# Fitting a nanobody to the TipAS antibiotic-recognition domain

The surface covered by this nanobody was a largely helical face of a TipAS antibiotic-recognition domain-containing protein from Bacillota. It presented aromatic and aliphatic side chains alongside polar and acidic ones. Every structure here was computed, and each outcome was deduced from how a prediction rated the interface, with nothing measured.

Target sequence: MNDTAMEAQSFNEDMVHFLQEGLSVNTPQVLDRVKEHLSFLESKGHPSTPQDFLNQTEFFITDDYHRNMLEQQQVGYSYYLNKVASNYLSNQ

Starting nanobody: QVQLQESGGGLVQPGGSLRLSCAASGDISSFLAVGWYRQSPGKQRELVATIIRNGFTLHVYSVKGRFTISRENAKNAWYLQMNSLKPEDTGVYYCHALDELRRSSWGQGTQVTVSS

Co-folded model of the target and the binder:
């Protein structure tokens, strides 16, 4: 199992848990997890800016297949993740 | 414009393994996403696993811990390792690529059949 796939799974699980706990998109814990995720990607040679992350989450909500995959994990997750990305970018 | 060729499908018993391969006719390094989709009998096509350009990967929940997508940039190829196969995994598996201009390329599909 490669480290990028393991971290992506961990990130998704953490974000789903935050949504389930009712944490708002501007909660420091949520924003810190995004920072950790983007730092991990950079450390693996895949630098991702806050804008890149927002664009990625916008792709997830506009592409039916990716949106459906995320929504199967938790109703509302694809939109929560997009709002988290937007708020993270605004705080930079 | 890229052409995609799947291989590795077949008939397997429950609990068995298969490794699907997708070979692309050109450079895939700039593509927004590469992935595997499947269409089971009586169901709509669904995304099974994807790798985004920055290396971020997603797997549909039903295959968590059993399927692993991987990518070899030097070979313009990606793979789906399918372990612990179940009858509900039966279907036609398609590789798919989305280029930087958001143009889709699909393979022709490979049949995976899991039966006792």
């Amino acid at each position: 199992m490669n480290d990028t796939a393991m971290e992506a799974q961990s990130f998704n699980e953490d974000m789903v848990h935050f949504l389930q706990e009712g944490l708002s998109v501007n909660t420091p814990q949520v924003l810190d997890r995004v920072k950790e995720h983007l730092s991990f990607l950079e450390s693996k040679g895949h630098p991702s800016t806050p804008q890149d992350f927002l664009n990625q989450t916008e792709f997830f909500i506009t592409d039916d297949y990716h949106r459906n995959m995320l929504e199967q994990q938790q109703v509302g997750y694809s939109y929560y993740l997009n709002k988290v990305a937007s708020n993270y970018l605004s705080n930079q | 414009q890229v052409q995609l060729q799947e291989s590795g499908g077949g008939l397997v018993q429950p609990g068995g393994s298969l490794r699907l391969s997708c070979a692309a006719s050109g450079d895939i390094s700039s593509f927004l996403a590469v992935g595997w989709y499947r269409q089971s009998p009586g169901k709509q096509r669904e995304l099974v696993a994807t790798i985004i350009r920055n290396g971020f990967t997603l797997h549909v929940y039903s295959v968590k811990g059993r399927f692993t997508i991987s990518r070899e940039n030097a070979k313009n190829a990606w793979y789906l390792q399918m372990n612990s196969l179940k009858p509900e995994d039966t279907g036609v598996y398609y590789c798919h690529a989305l280029d930087e201009l958001r143009r889709s390329s699909w393979g022709q599909g490979t049949q995976v059949t899991v039966s006792s």

Numbering runs sequentially along each chain and follows no antibody scheme. At the start, the binder's CDR2 loop supplied much of the interface: I52, F56 and L58 gathered around target F60, while binder T50 and N54 made hydrogen bonds. Framework residues Y37 and L47 lay against target Y65. Each trial altered the best design so far, called the template.

## Trial 1: R53S, F56P, L58M

Together, R53S, F56P and L58M made predicted binding far weaker. Binder R53 had only grazed target H46, but binder F56 had touched target A8, F11, H37, Q56 and F60, and binder L58 had met target F60, M69 and L70. The variant could not be placed reliably. Proline removes the aromatic ring and constrains the backbone, making it a plausible but unproven cause.

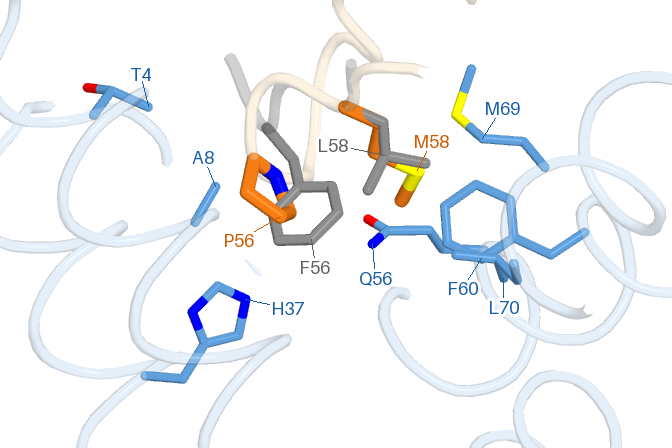
Binder F56P and L58M are overlaid on the template pose near target H37, F60 and M69, with old side chains gray, new ones orange and target residues blue. In every panel, a dashed line is a polar contact in that particular model; the discussion ignores those that don't recur across predictions.

## Trial 2: N54L

N54L brought a large predicted loss. The binder's asparagine had hydrogen-bonded to target S48 and Q56, which a leucine side chain cannot do. Losing those bonds may have mattered in this template, although no dependable pose emerged to show what the leucine did.

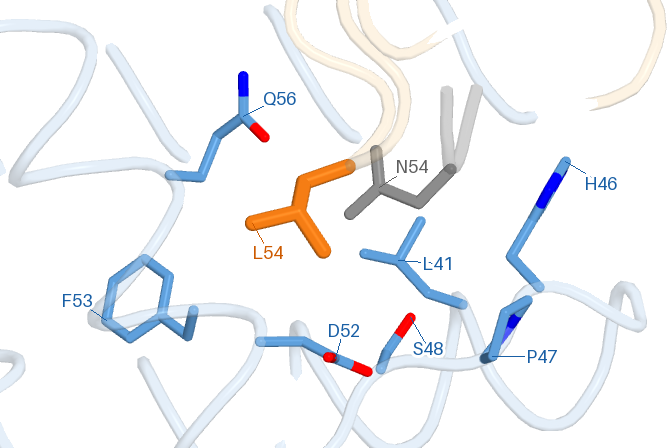
Binder N54L is shown with target L41, S48, F53 and Q56.

## Trial 3: I52T

With I52T, predicted binding was weaker. Isoleucine had rested against target Q56, F59 and F60. Threonine instead hydrogen-bonded to target Q56, while binder N54 lost its own bond to that residue. One polar contact thus replaced another, apparently leaving nothing to compensate for the lost nonpolar packing.

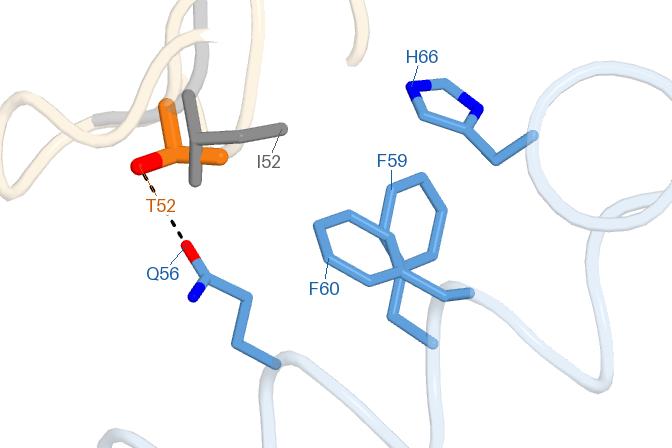
Binder I52T appears beside target Q56, F59 and F60.

## Trial 4: L58Y

The substitution L58Y weakened predicted binding greatly. Leucine had nestled among target F60, M69 and L70, and the tyrosine variant found no convincing placement. A longer, rigid side chain tipped with a hydroxyl probably suited this hydrophobic patch poorly.

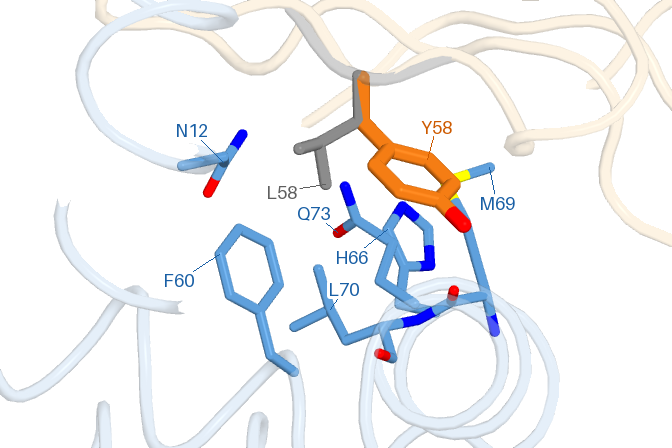
Binder L58Y is overlaid on the template pose near target F60, M69 and L70.

## Trial 5: T50K, I52F, R102V

Combining T50K, I52F and R102V produced a large predicted loss. Binder T50 had both touched and hydrogen-bonded to target H66, binder I52 had lain against target Q56, F59 and F60, and binder R102 had just brushed target F59. The new pose was uncertain. Lysine and phenylalanine may have crowded closely fitted positions, but neither was tested alone.

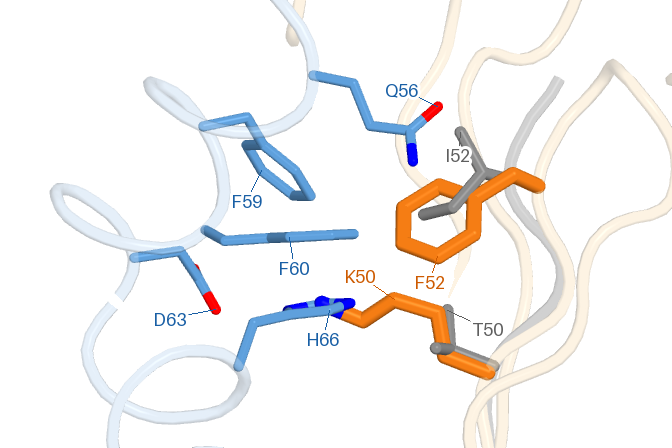
Binder I52F and T50K are overlaid on the template pose beside target F59, F60 and H66.

## Trial 6: T57I, L58Y, H59M

Predicted binding fell sharply with T57I, L58Y and H59M. In the template, binder T57 had touched target A5, and binder H59 had skimmed target M69. The variant had no trustworthy pose. Since L58Y had caused a large loss alone, tyrosine at the target's M69 and L70 patch could have been enough here too.

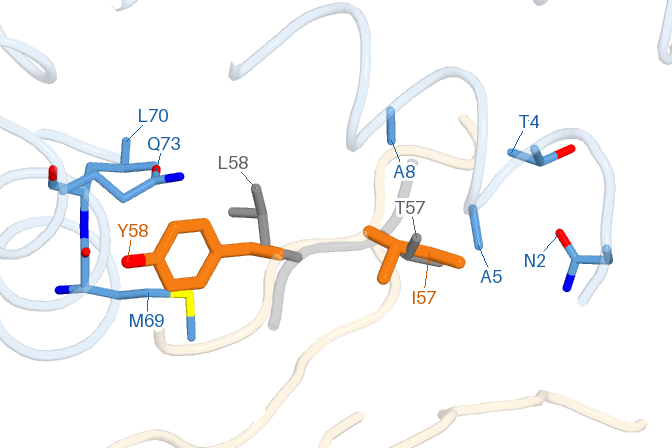
Binder L58Y and T57I are overlaid on the template pose near target A5, M69 and L70.

## Trial 7: N54L, L98V, R102F

N54L, L98V and R102F gave a large predicted gain, and this variant became the template. The pose shifted. Binder L54 exchanged asparagine's hydrogen bonds for packing against target F53 and Q56, plus a backbone hydrogen bond to target H37. Binder V98 kept the contact with target F59, and binder F102 spread across target E58, F59 and T62, where arginine had hardly engaged.

Binder L32 also joined in at target Q56 and F59, while some contacts disappeared, including the salt bridge from binder K64 to target E13. N54L had been harmful alone, so its effect evidently depended on context. Perhaps the CDR3 substitutions favored a pose with room for leucine.

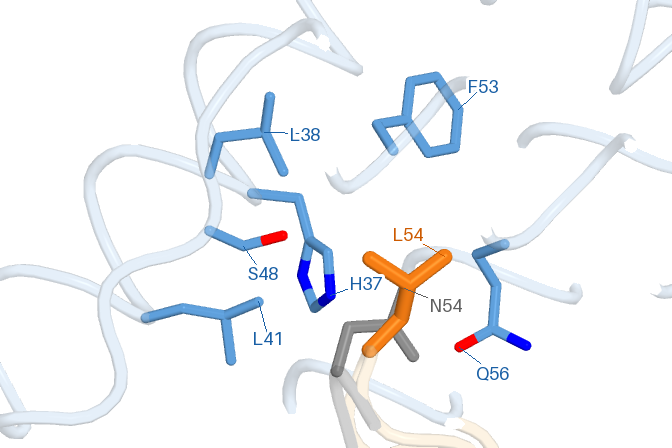
Binder N54L is shown near target H37, F53 and Q56, with the old binder laid onto the new pose.

## Trial 8: A33P, F56G, F102I

A large predicted loss followed A33P, F56G and F102I. Binder A33 had touched target H66, binder F56 had covered target A8, F11, N12 and F60, and binder F102 had lain around target F59. No reliable complex was obtained. Stripping the side chain from position 56 or stiffening CDR1 with proline could each have contributed.

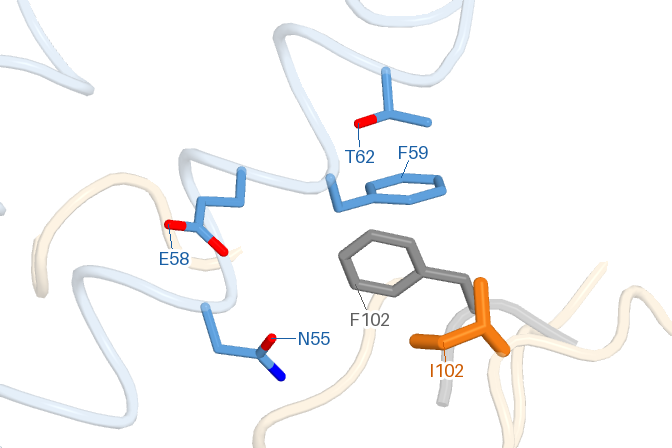
Binder F102I is overlaid on the template pose beside target E58, F59 and T62.

## Trial 9: S30R

S30R strengthened predicted binding and was carried forward. Serine had made no consistent contact, whereas the longer, positively charged arginine formed a salt bridge with target D52. Binder R53 gave up its own bridge to that aspartate and hydrogen-bonded to target S48 and the P47 backbone, and binder F56 reached target L70. The gain plausibly came from engaging the target's loop while keeping its aspartate paired.

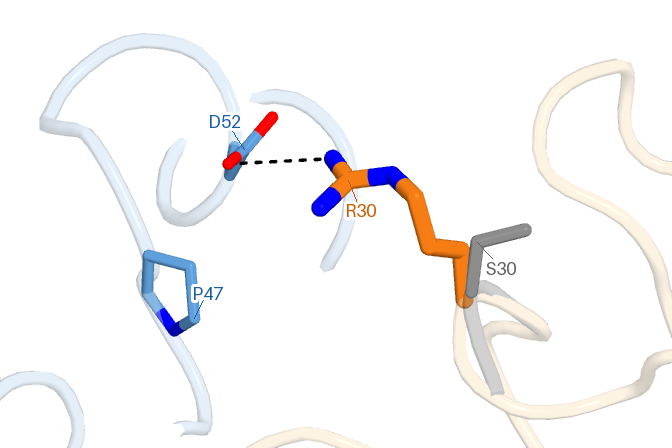
Binder S30R is shown with target P47 and D52.

## Trial 10: E100P

E100P left predicted binding essentially unchanged and was not kept. Proline removed a negative charge near target D52 and preserved the backbone hydrogen bond to target N55, but binder R53 lost its bond to target S48. Either the repulsion was mild or relieving it was offset elsewhere.

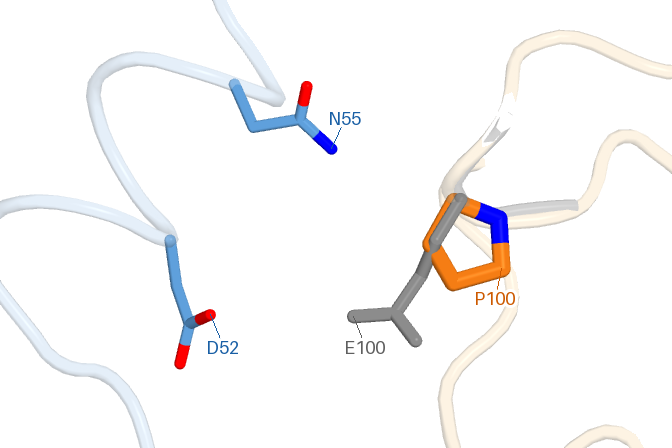
Binder E100P appears beside target D52 and N55.

## Trial 11: I52V, L58M, L101G

I52V, L58M and L101G yielded a predicted gain, and all entered the template. The smaller V52 stayed against target F60 but released target Q56. Flexible M58 retained the contacts with target M69 and L70, and binder position 101 had no steady partner before or after.

Binder L54 added packing with target F60 and a backbone hydrogen bond to target Q56, against which binder L32 no longer packed. CDR2 may have settled more snugly, though no single substitution could be credited.

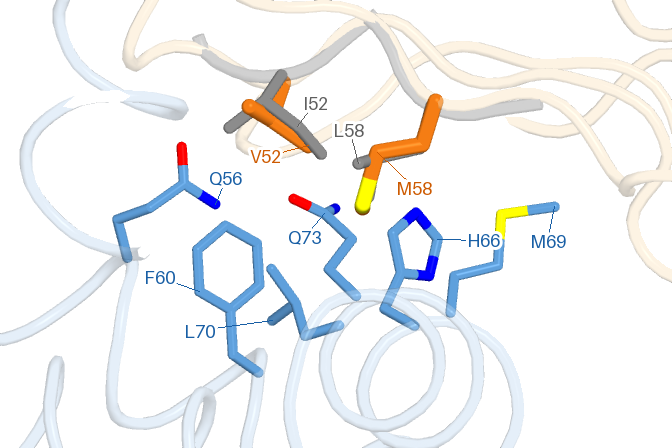
Binder L58M and I52V are shown with target Q56, F60, M69 and L70.

## Trial 12: V52I, L54I, E100R

Predicted binding was weaker after V52I, L54I and E100R. Binder I52 regained target Q56, and binder R100 kept the backbone bond to target N55. Binder I54 picked up target L41, S48 and D52 but lost target F60 and the bond to target H37. Binder A33 also left target H66. Branching nearer the backbone at position 54 may have reseated the loop; new contacts did not guarantee a better fit.

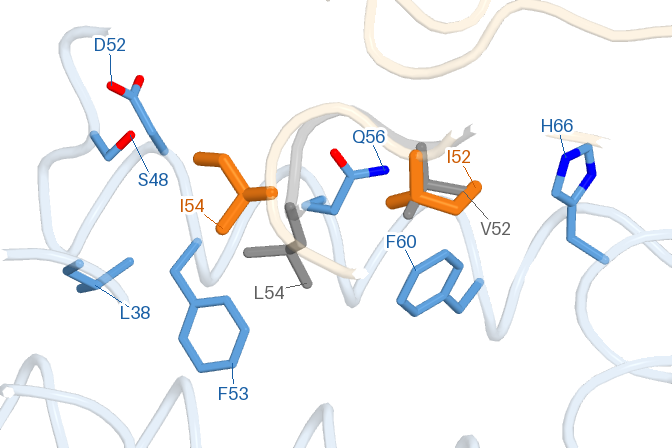
Binder L54I and V52I appear among target S48, F53, Q56 and F60.

## Trial 13: H59M

H59M made no appreciable difference to predicted binding, so the template stood. Histidine and methionine each only skimmed target M69, suggesting that this binder position contributed little to the interface.

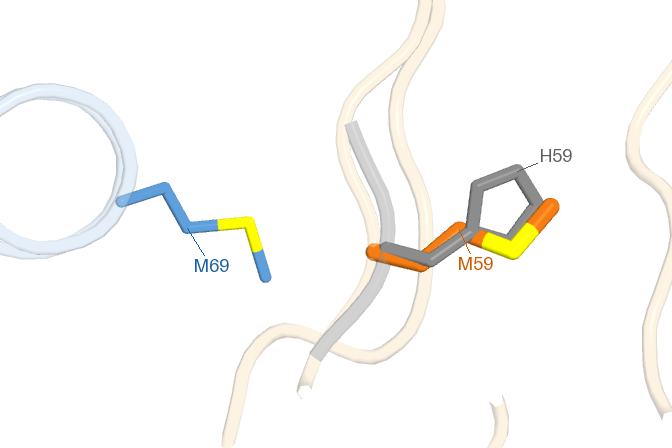
Binder H59M is shown beside target M69.

## Trial 14: L54V, F56D, F102Y

L54V, F56D and F102Y led to far weaker predicted binding. Binder L54 and F56 had both met target F60, and binder F102 had covered target E58, F59 and T62. The variant's placement was unresolved. Aspartate at position 56 was a likely liability, because burying a charge near target F60 and L70 would be costly, but the other substitutions could have contributed.

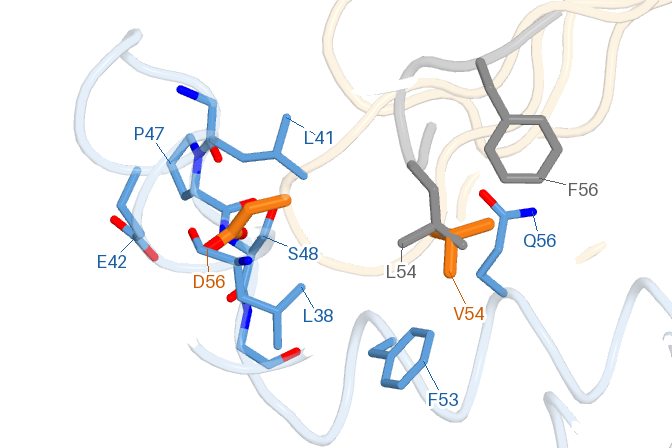
Binder L54V and F56D are overlaid on the template pose, with target L41, S48, F53 and Q56 drawn.

## Trial 15: R53F

Predicted binding held level with R53F, which was not adopted. Arginine's hydrogen bond to the target's P47 backbone gave way to ring packing against target H46, S48 and D52, with a new backbone bond to target H46. Binder R30 took over the bond to target P47, while binder L54 left target F60. These exchanges seemed to cancel.

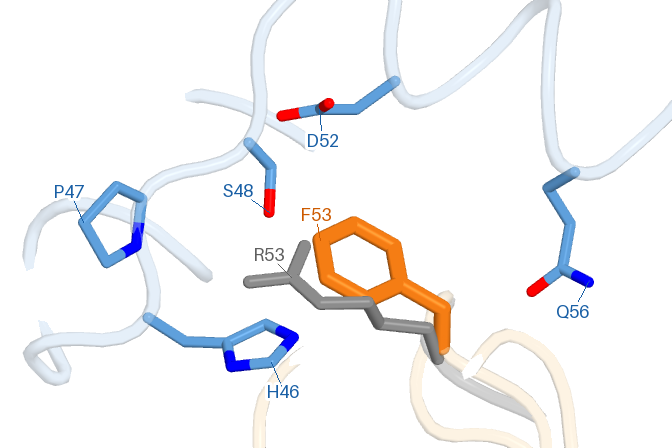
Binder R53F appears with target H46, P47, S48 and D52.

## Trial 16: F102N

F102N gave neither a predicted gain nor a loss, leaving the template in place. Asparagine barely reached target F59, abandoning the ring's broader packing. Meanwhile, binder A33 met target F59 and binder R53 formed a salt bridge with target D52. Those contacts may have compensated, and the ring appeared dispensable in this template.

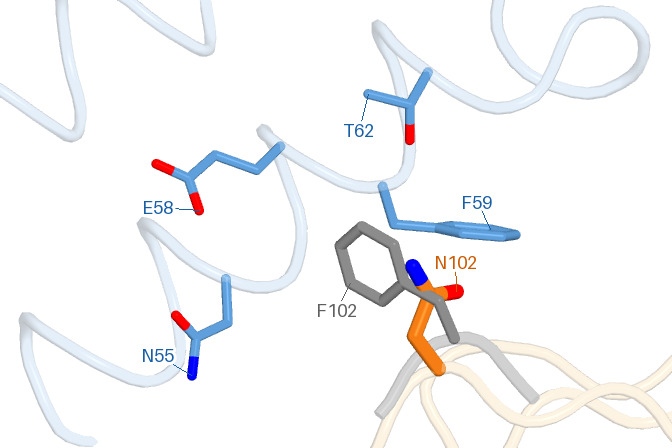
Binder F102N is shown with target E58, F59 and T62.

## Trial 17: R30I, L32Y, F56Y

R30I, L32Y and F56Y caused a large predicted loss. The nanobody adopted a different pose, and binder I30 offered no replacement for the salt bridge to target D52. Binder Y32 met target Y79 instead of Q56 and F59, and binder Y56 left the patch around target F60 for target R67. Which substitution drove the move was unclear.

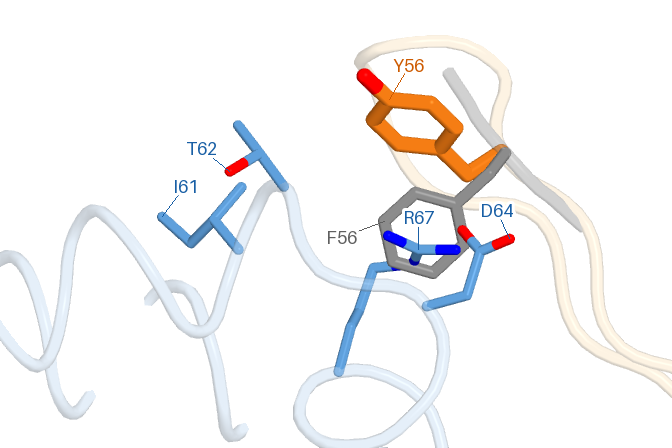
Binder F56Y is shown near target I61, T62, D64 and R67, with the old binder laid onto the new pose.

## What the predictions favor

The best design came from trial 11 and carried S30R, I52V, N54L, L58M, L98V, L101G and R102F. Its interface was modelled confidently, and its predicted binding was far stronger than the starting nanobody's.

Final sequence: QVQLQESGGGLVQPGGSLRLSCAASGDISRFLAVGWYRQSPGKQRELVATIVRLGFTMHVYSVKGRFTISRENAKNAWYLQMNSLKPEDTGVYYCHAVDEGFRSSWGQGTQVTVSS

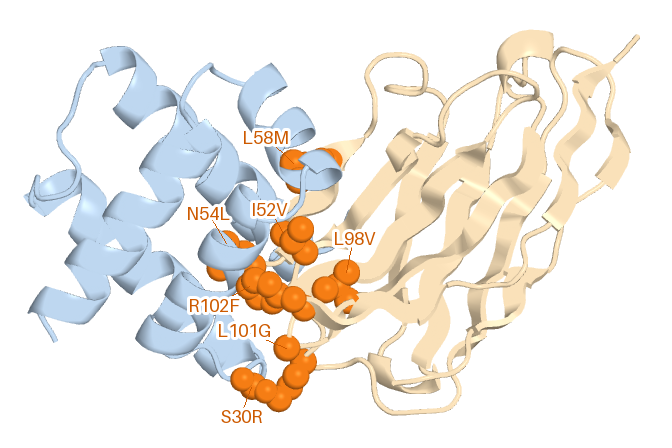
The final complex shows the target in pale blue and the binder in pale orange, with side chains that differ from the start as orange spheres.

The predictions favor a nonpolar CDR2 cluster over target F53, F60, M69 and L70. On the binder, that means valine or isoleucine at 52, phenylalanine at 56, and methionine or leucine at 58. Leucine suits position 54, though it succeeded only when introduced with the CDR3 substitutions.

Around this core, they favor arginine at binder position 30 to pair with target D52. The best design also retained binder L32 against target F59, binder T50 against target H66, and the framework contacts with target Y65. Binder positions 53, 59, 100 and 102 each tolerated a quite different side chain.

The clearest things to avoid are threonine at binder position 52 and tyrosine at 58. Replacing binder F56 or enlarging positions 50 and 52 also accompanied large predicted losses, although only in combined substitutions.